Edits to a minibinder against a MoaD/ThiS family protein

A lone phenylalanine near the end of a glycine-rich tail marks this site on the target, a MoaD/ThiS family protein from unclassified Halalkaliarchaeum. The rest of the site lies largely on strands and loops where arginines flank hydrophobic side chains. All structures were modelled, and every outcome is a prediction drawn from the modelled interface, not a measurement.

Target: MPVEIRLYGRLRDAAGVKSVTRTPPEGTTVSTLLESLGKEYPELAEQLFDDDGTVRNRVIVRKNRTTLDALSVPVDDGDRIAVATQVVGGGHTPPGTGFDQ

Starting binder (83 residues): SDDDLKRVIDNVISFLRRYGLYKKEREFEEIVRNGSGLEGLKAILEFVNKIVEAYPNDPTAVFAHGLIKMLYEMKEEELEEEQ

The predicted pose of the binder on its target:
């Protein structure tokens, strides 16, 4: 029943590994799997979770080849969970750089 | 089937149309049509890099960038694992 969690970008640096393998209990969701991983890797938890304990909006999670819109989905035997974070900018549109023409 | 690549493409096209960037949309469609494999993903990533550089706060652009970067890195790993 192992599940592979693959980390990309800065999440890989935060955890110090490219992937981890877990055998979670039946009924584990992607969100509870990530919570358990964050307890094991505190620097990863800082990248994954807001102060209220919810997964940050900038986190992208794929279950197998499908990006998840919600993380309360069950984890299945043999799943590959891929996790990355997106670049976050400020609150303003920069001046034009020539791209928009 | 790669539903996430389609999602990147749809998000980029939606972004370009919302900002009226129709010459860039045609350029992007050419990149998508002509590319395959790792090189195709890299070309899309490079195009989206320019978008995020110009519009770093647009949620559609930022999501497309994060996802295409992830897909590119995953494809790199798949090719390395096949060796």
């Amino acid at each position: 029943m192992p599940v592979e969690i693959r980390l990309y970008g800065r999440l890989r640096d935060a955890a110090g590994v490219k992937s981890v393998t877990r055998t979670p209990p039946e009924g584990t969701t992607v969100s509870t799997l990530l919570e358990s991983l964050g307890k094991e890797y505190p620097e990863l938890a800082e990248q994954l979770f807001d102060d209220d304990g919810t997964v940050r909006n900038r986190v992208i999670v794929r279950k197998n080849r499908t990006t998840l819109d919600a993380l309360s989905v069950p984890v299945d035997d043999g799943d590959r969970i891929a996790v990355a974070t997106q670049v976050v900018g400020g609150g303003h549109t920069p001046p034009g750089t020539g791209f928009d023409q | 089937s790669d539903d996430d690549l389609k999602r990147v493409i749809d998000n980029v096209i939606s972004f370009l149309r919302r900002y009226g960037l129709y010459k860039k949309e045609r350029e992007f469609e050419e990149i998508v049509r002509n590319g395959s494999g790792l090189e195709g993903l890299k070309a899309i990533l490079e195009f989206v890099n320019k978008i995020v550089e110009a519009y770093p706060n647009d949620p559609t652009a930022v999501f497309a960038h994060g996802l295409i970067k992830m897909l590119y890195e995953m494809k790199e790993e798949e090719l390395e694992e096949e060796q």

In the starting model, binder Leu16, Leu21, Lys24, Phe47, Lys50 and Ile51 surrounded that phenylalanine, target Phe99, while binder helix 4 lay across the target's strands. Each mutant was made from, and compared with, the best design so far, called the incumbent.

1. R7H was predicted to be deleterious. Binder Arg7, in helix 1, had formed a salt bridge with target Asp69. Histidine is shorter and mostly uncharged, so it probably could not replace that pairing, although the mutant's placement was too uncertain to assign contacts.

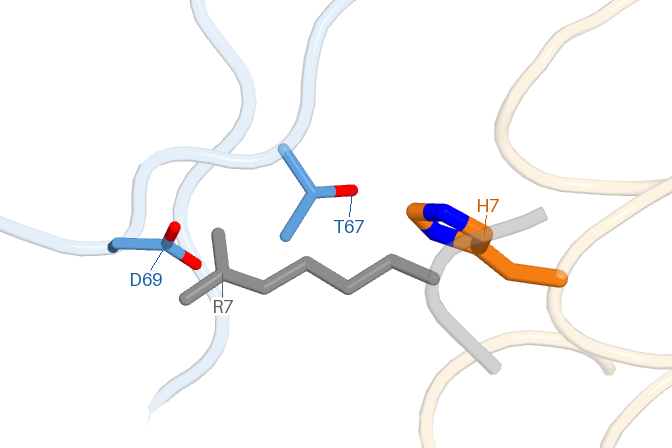
R7H near target Thr67 and Asp69, with the old side chain gray, the new one orange and target residues blue. These views use one predicted model apiece and draw its polar contacts as dashes; the text goes by what most predictions agree on, which may be fewer bonds.

2. The calculation disfavored F63Y. Binder Phe63, in helix 4, had made a backbone hydrogen bond to target Gln86, which tyrosine could in principle also make. No reliable model of the complex emerged, leaving the cost of the added hydroxyl unexplained.

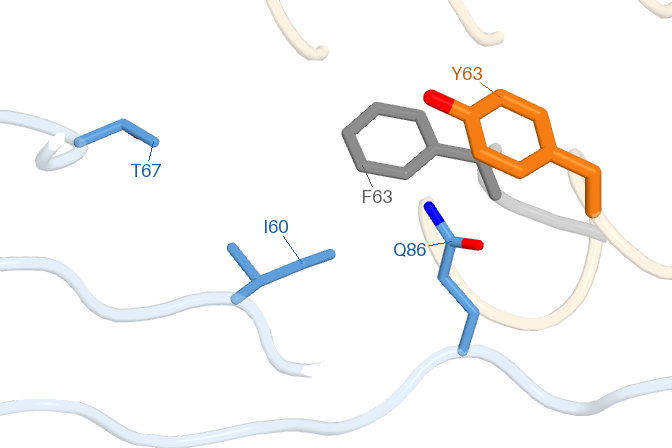
F63Y with target Ile60, Thr67 and Gln86.

3. With M74E, computed binding went up sharply, and this mutant became the incumbent. Binder Met74, in helix 4, had rested against target Tyr8, Arg62 and Ala82. Glutamate kept the Tyr8 contact and formed a salt bridge with Arg62, suggesting that this spot rewards a negative charge on a long side chain. Elsewhere, backbone hydrogen bonds appeared from binder Ser1 and Pro56 to target Arg65 and Gly89, respectively.

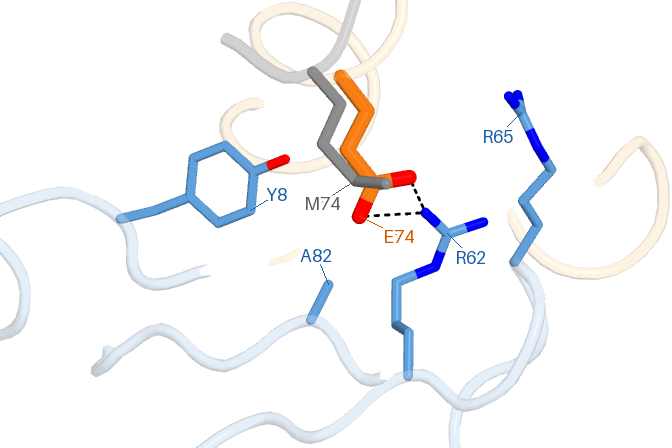
M74E among target Tyr8, Arg62, Arg65 and Ala82.

4. K24R was predicted to be neutral and was not kept. In binder helix 2, arginine lay against target Phe99 as lysine had, and added hydrogen bonds to the backbone of Gly98 and Phe99. Such bonds may gain little on a tail that water can also reach.

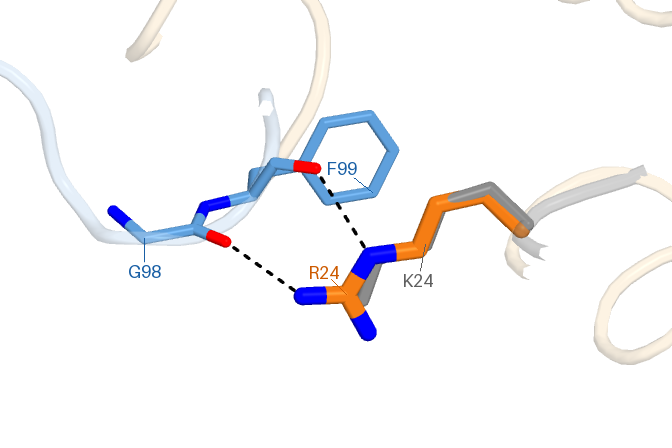
K24R beside target Gly98 and Phe99.

5. I51L left computed binding essentially unchanged, and the incumbent stood. Both isomers touched target Phe99 from binder helix 3, and binder Ala54 joined them in the mutant. The ring apparently accepted either branching pattern.

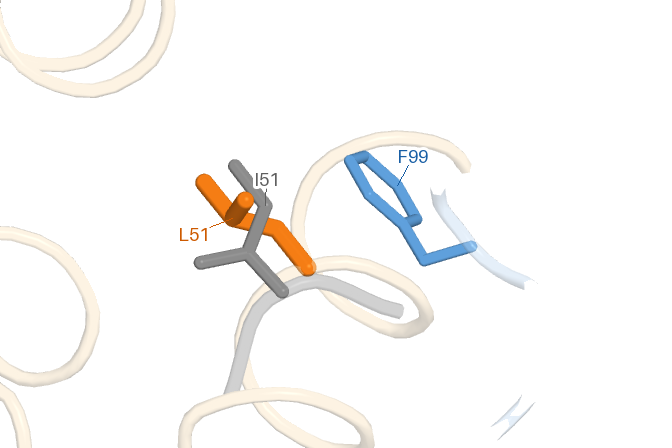
I51L next to target Phe99.

6. The calculation was indifferent to L21I, which was set aside. Isoleucine in this binder loop preserved leucine's contacts with target Phe99 and Asp100, consistent with a similar hydrophobic bulk serving equally well.

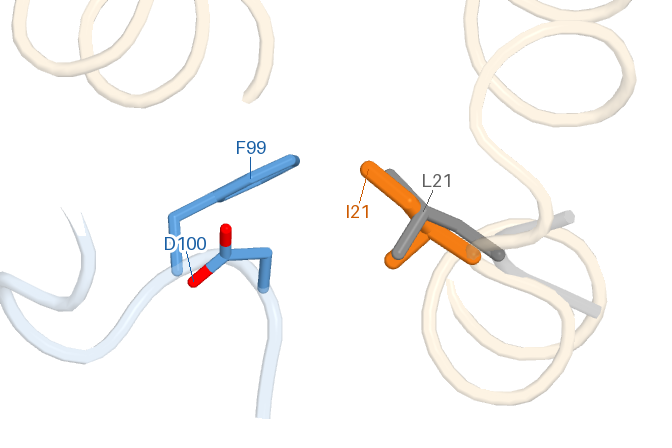
L21I with target Phe99 and Asp100.

7. M70L was predicted to be beneficial and joined M74E in the incumbent. Binder Met70, in helix 4, had touched target Ile60, Arg62, Ala82, Val83 and Ala84. Leucine gave up Ala82 and Val83 but reached Tyr8. Binder Leu67, Leu71 and Glu74 gained contacts with target Ile60, Arg62 and Ala82, respectively, while binder Val62 and Phe63 loosened their hold. The more compact side chain may have let the helix settle better on the strands.

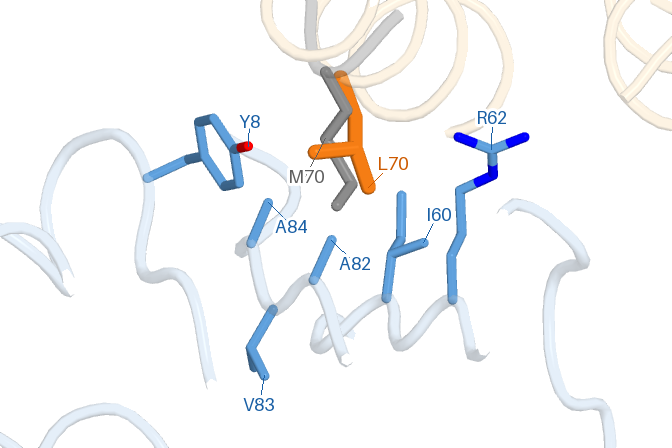
M70L among target Tyr8, Ile60, Arg62, Ala82, Val83 and Ala84.

8. E53K made no appreciable difference to predicted binding and was dropped. Binder Glu53, in helix 3, had only grazed target Thr93, and lysine grazed Thr93 and Thr97. The position was probably too peripheral for its charge to matter.

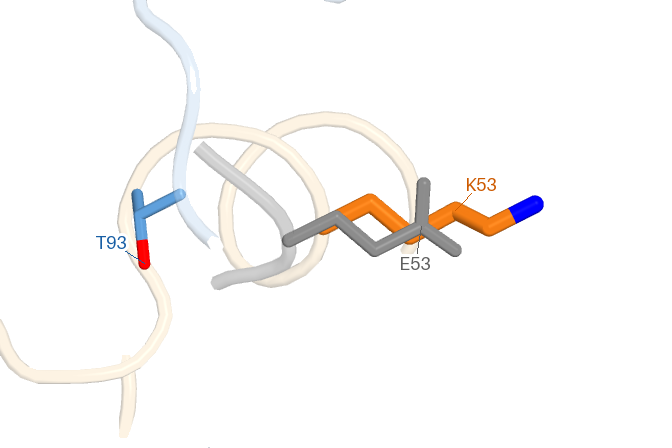
E53K near target Thr93.

9. E77Q/E78D, both in binder helix 4, was neutral in the calculation and was not adopted. Gln77 kept the hydrogen bond to target Tyr8 but lost Glu77's salt bridges with Arg6 and Arg12. Asp78 retained Glu78's pairing with target Arg65 and added Arg6 and Arg80. One edit may have offset the other, but neither was tested alone.

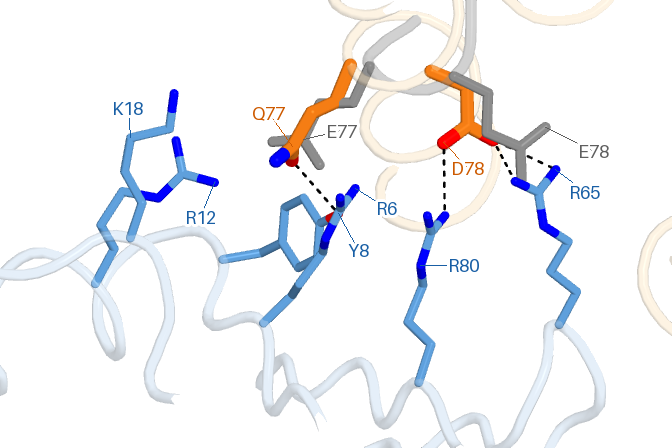
E77Q/E78D with target Arg6, Tyr8, Arg12, Lys18, Arg65 and Arg80.

10. K24R, now on the incumbent carrying Leu70, was again predicted to be neutral and left out. The arginine touched target Phe99 and bonded to the tail backbone as before, with no evident advantage over lysine.

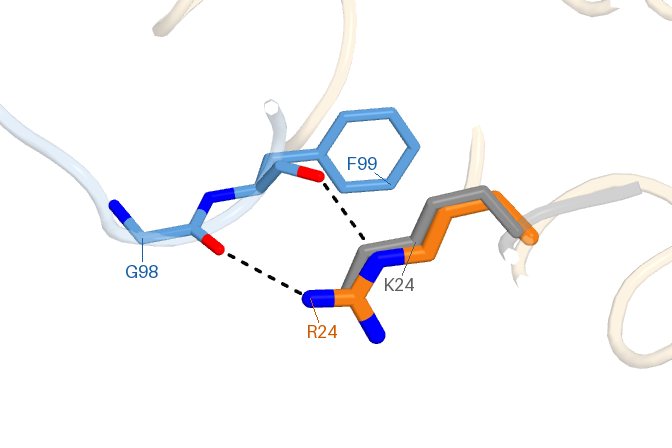
K24R alongside target Gly98 and Phe99.

11. R7M/E77Q was predicted to bind worse. Binder Met7 lost the salt bridge to target Asp69 and found no lasting partner. Gln77 hydrogen-bonded to target Tyr8 and Arg12 but could form no salt bridges, and binder Ser1 and Glu81 let go of target Arg65 and Arg80. Lost charge pairing was a likely cause, though the cost could not be divided between the edits.

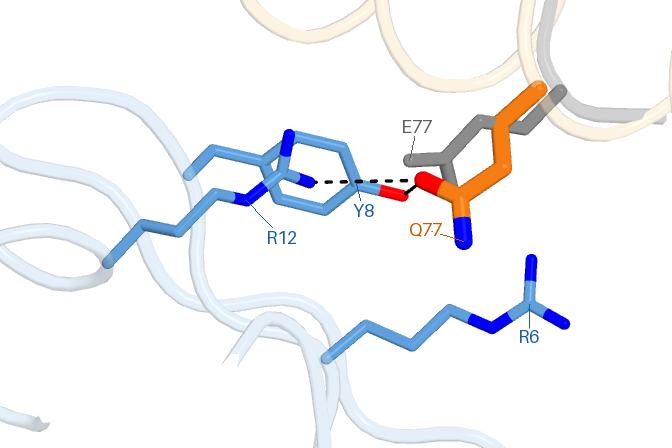
The E77Q edit with target Arg6, Tyr8 and Arg12.

12. Computed binding went down steeply with L70I. Isoleucine still touched target Ile60, Arg62 and Ala84 but no longer reached Tyr8. Binder Leu71 also lost target Arg62, and binder Glu74 lost Tyr8 and Ala82. Branching next to the backbone, absent from leucine and methionine, plausibly disturbed how helix 4 sat on the strands.

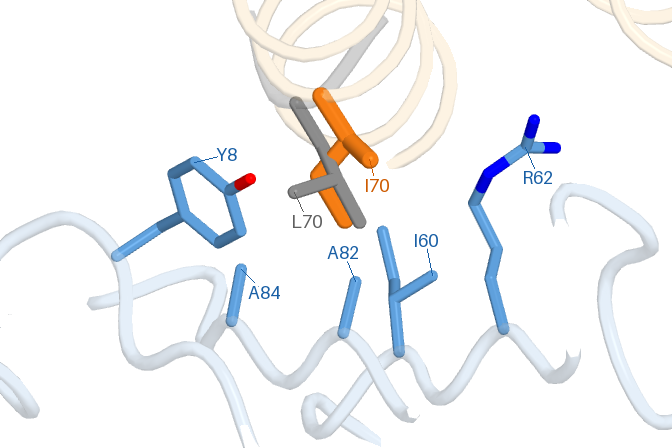
L70I among target Tyr8, Ile60, Arg62, Ala82 and Ala84.

13. L16F/E77L was strongly disfavored by the calculation. In binder helix 1, Phe16 failed to hold the contact that leucine had made with target Phe99. Leu77 merely brushed target Arg6 and Tyr8, forfeiting glutamate's salt bridges and hydrogen bond. Both ends of the interface were disturbed, so either edit could have been responsible.

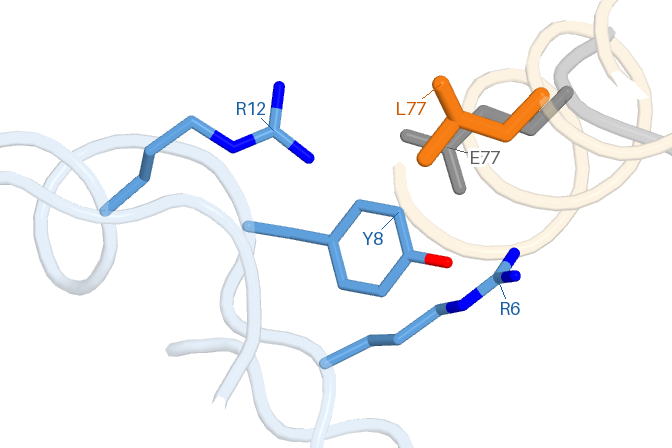
The E77L edit with target Arg6, Tyr8 and Arg12.

14. V62R/L71I, both in binder helix 4, was predicted to bind better and became the incumbent. Binder Val62 had skimmed target Gln86 and Val87, and arginine extended this faint contact to Val88 and Gly89. Ile71 touched target Arg62 more lightly than leucine had, and binder Phe63 regained contact with target Ile60. These small shifts did not clearly explain the gain, and neither edit was isolated.

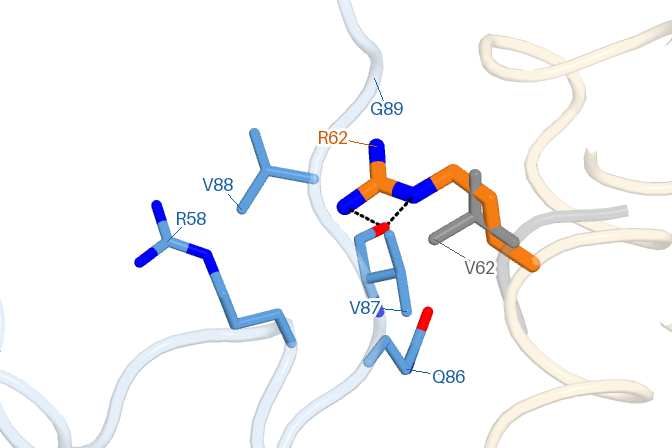
The V62R edit near target Arg58, Gln86, Val87, Val88 and Gly89.

15. K24R on this incumbent once more left computed binding about level and was not retained. Its hydrogen bonds to the backbone of target Gly98 and Phe99 returned, while the one from binder Tyr55 to target Asp100 was lost.

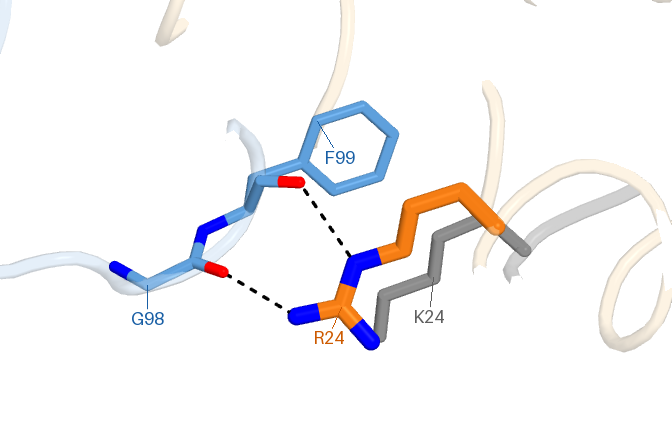
K24R against target Gly98 and Phe99.

16. R7K was predicted to be neutral, so binder Arg7 stayed. Lysine preserved the salt bridge with target Asp69. Set beside the histidine and methionine mutants, this suggested that a long, positively charged side chain mattered more than arginine specifically.

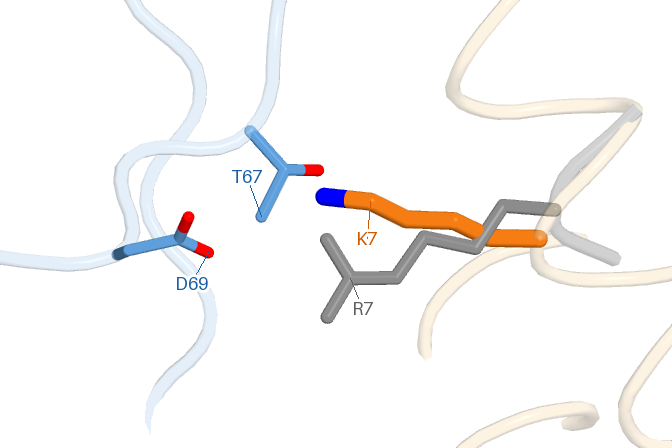
R7K near target Thr67 and Asp69.

17. The calculation neither favored nor disfavored E81Q, and the incumbent remained. Binder Glu81, late in helix 4, had formed a salt bridge with target Arg6, whereas glutamine only brushed Arg80. The bridge may have been dispensable because binder Glu77 also paired with Arg6.

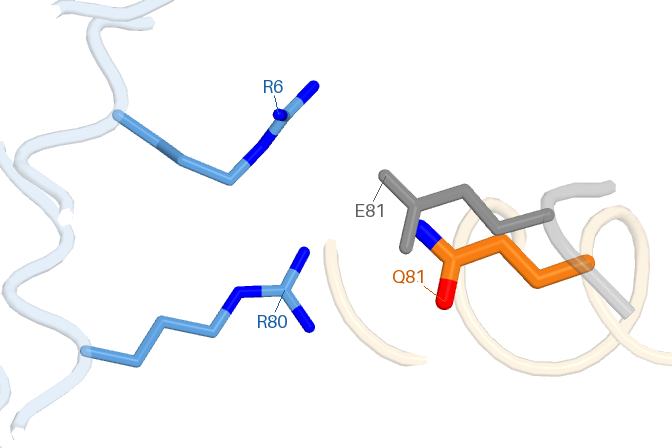
E81Q with target Arg6 and Arg80.

The best design overall was mutant 14, carrying V62R/M70L/L71I/M74E. It was predicted to bind far better than the starting binder, and its interface was modelled with confidence.

Final binder: SDDDLKRVIDNVISFLRRYGLYKKEREFEEIVRNGSGLEGLKAILEFVNKIVEAYPNDPTARFAHGLIKLIYEEKEEELEEEQ

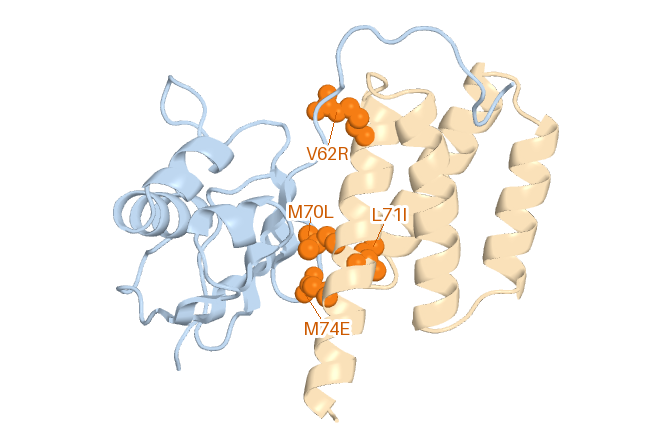
The final complex, with the target pale blue, the binder pale orange and side chains that differ from the start as orange spheres.

Against this target, the predictions favored a helix bringing both hydrophobic fit and negative charge to the strands. The clearest preferences were glutamate at binder position 74, paired with target Arg62, and leucine at 70, seated among target Tyr8, Ile60, Arg62 and Ala84. Binder Glu77 served target Arg6, Tyr8 and Arg12, although its own worth was never isolated. Binder position 7 suited arginine or lysine opposite target Asp69, and binder Arg62 and Ile71 were favored as a pair. Around target Phe99, leucine and isoleucine were interchangeable at binder positions 21 and 51, as were lysine and arginine at 24, while charge at the peripheral positions 53 and 81 mattered little. The predictions argued against isoleucine at binder position 70, tyrosine at 63 and histidine at 7, and against removing the charge at 77 together with either methionine at 7 or phenylalanine at 16.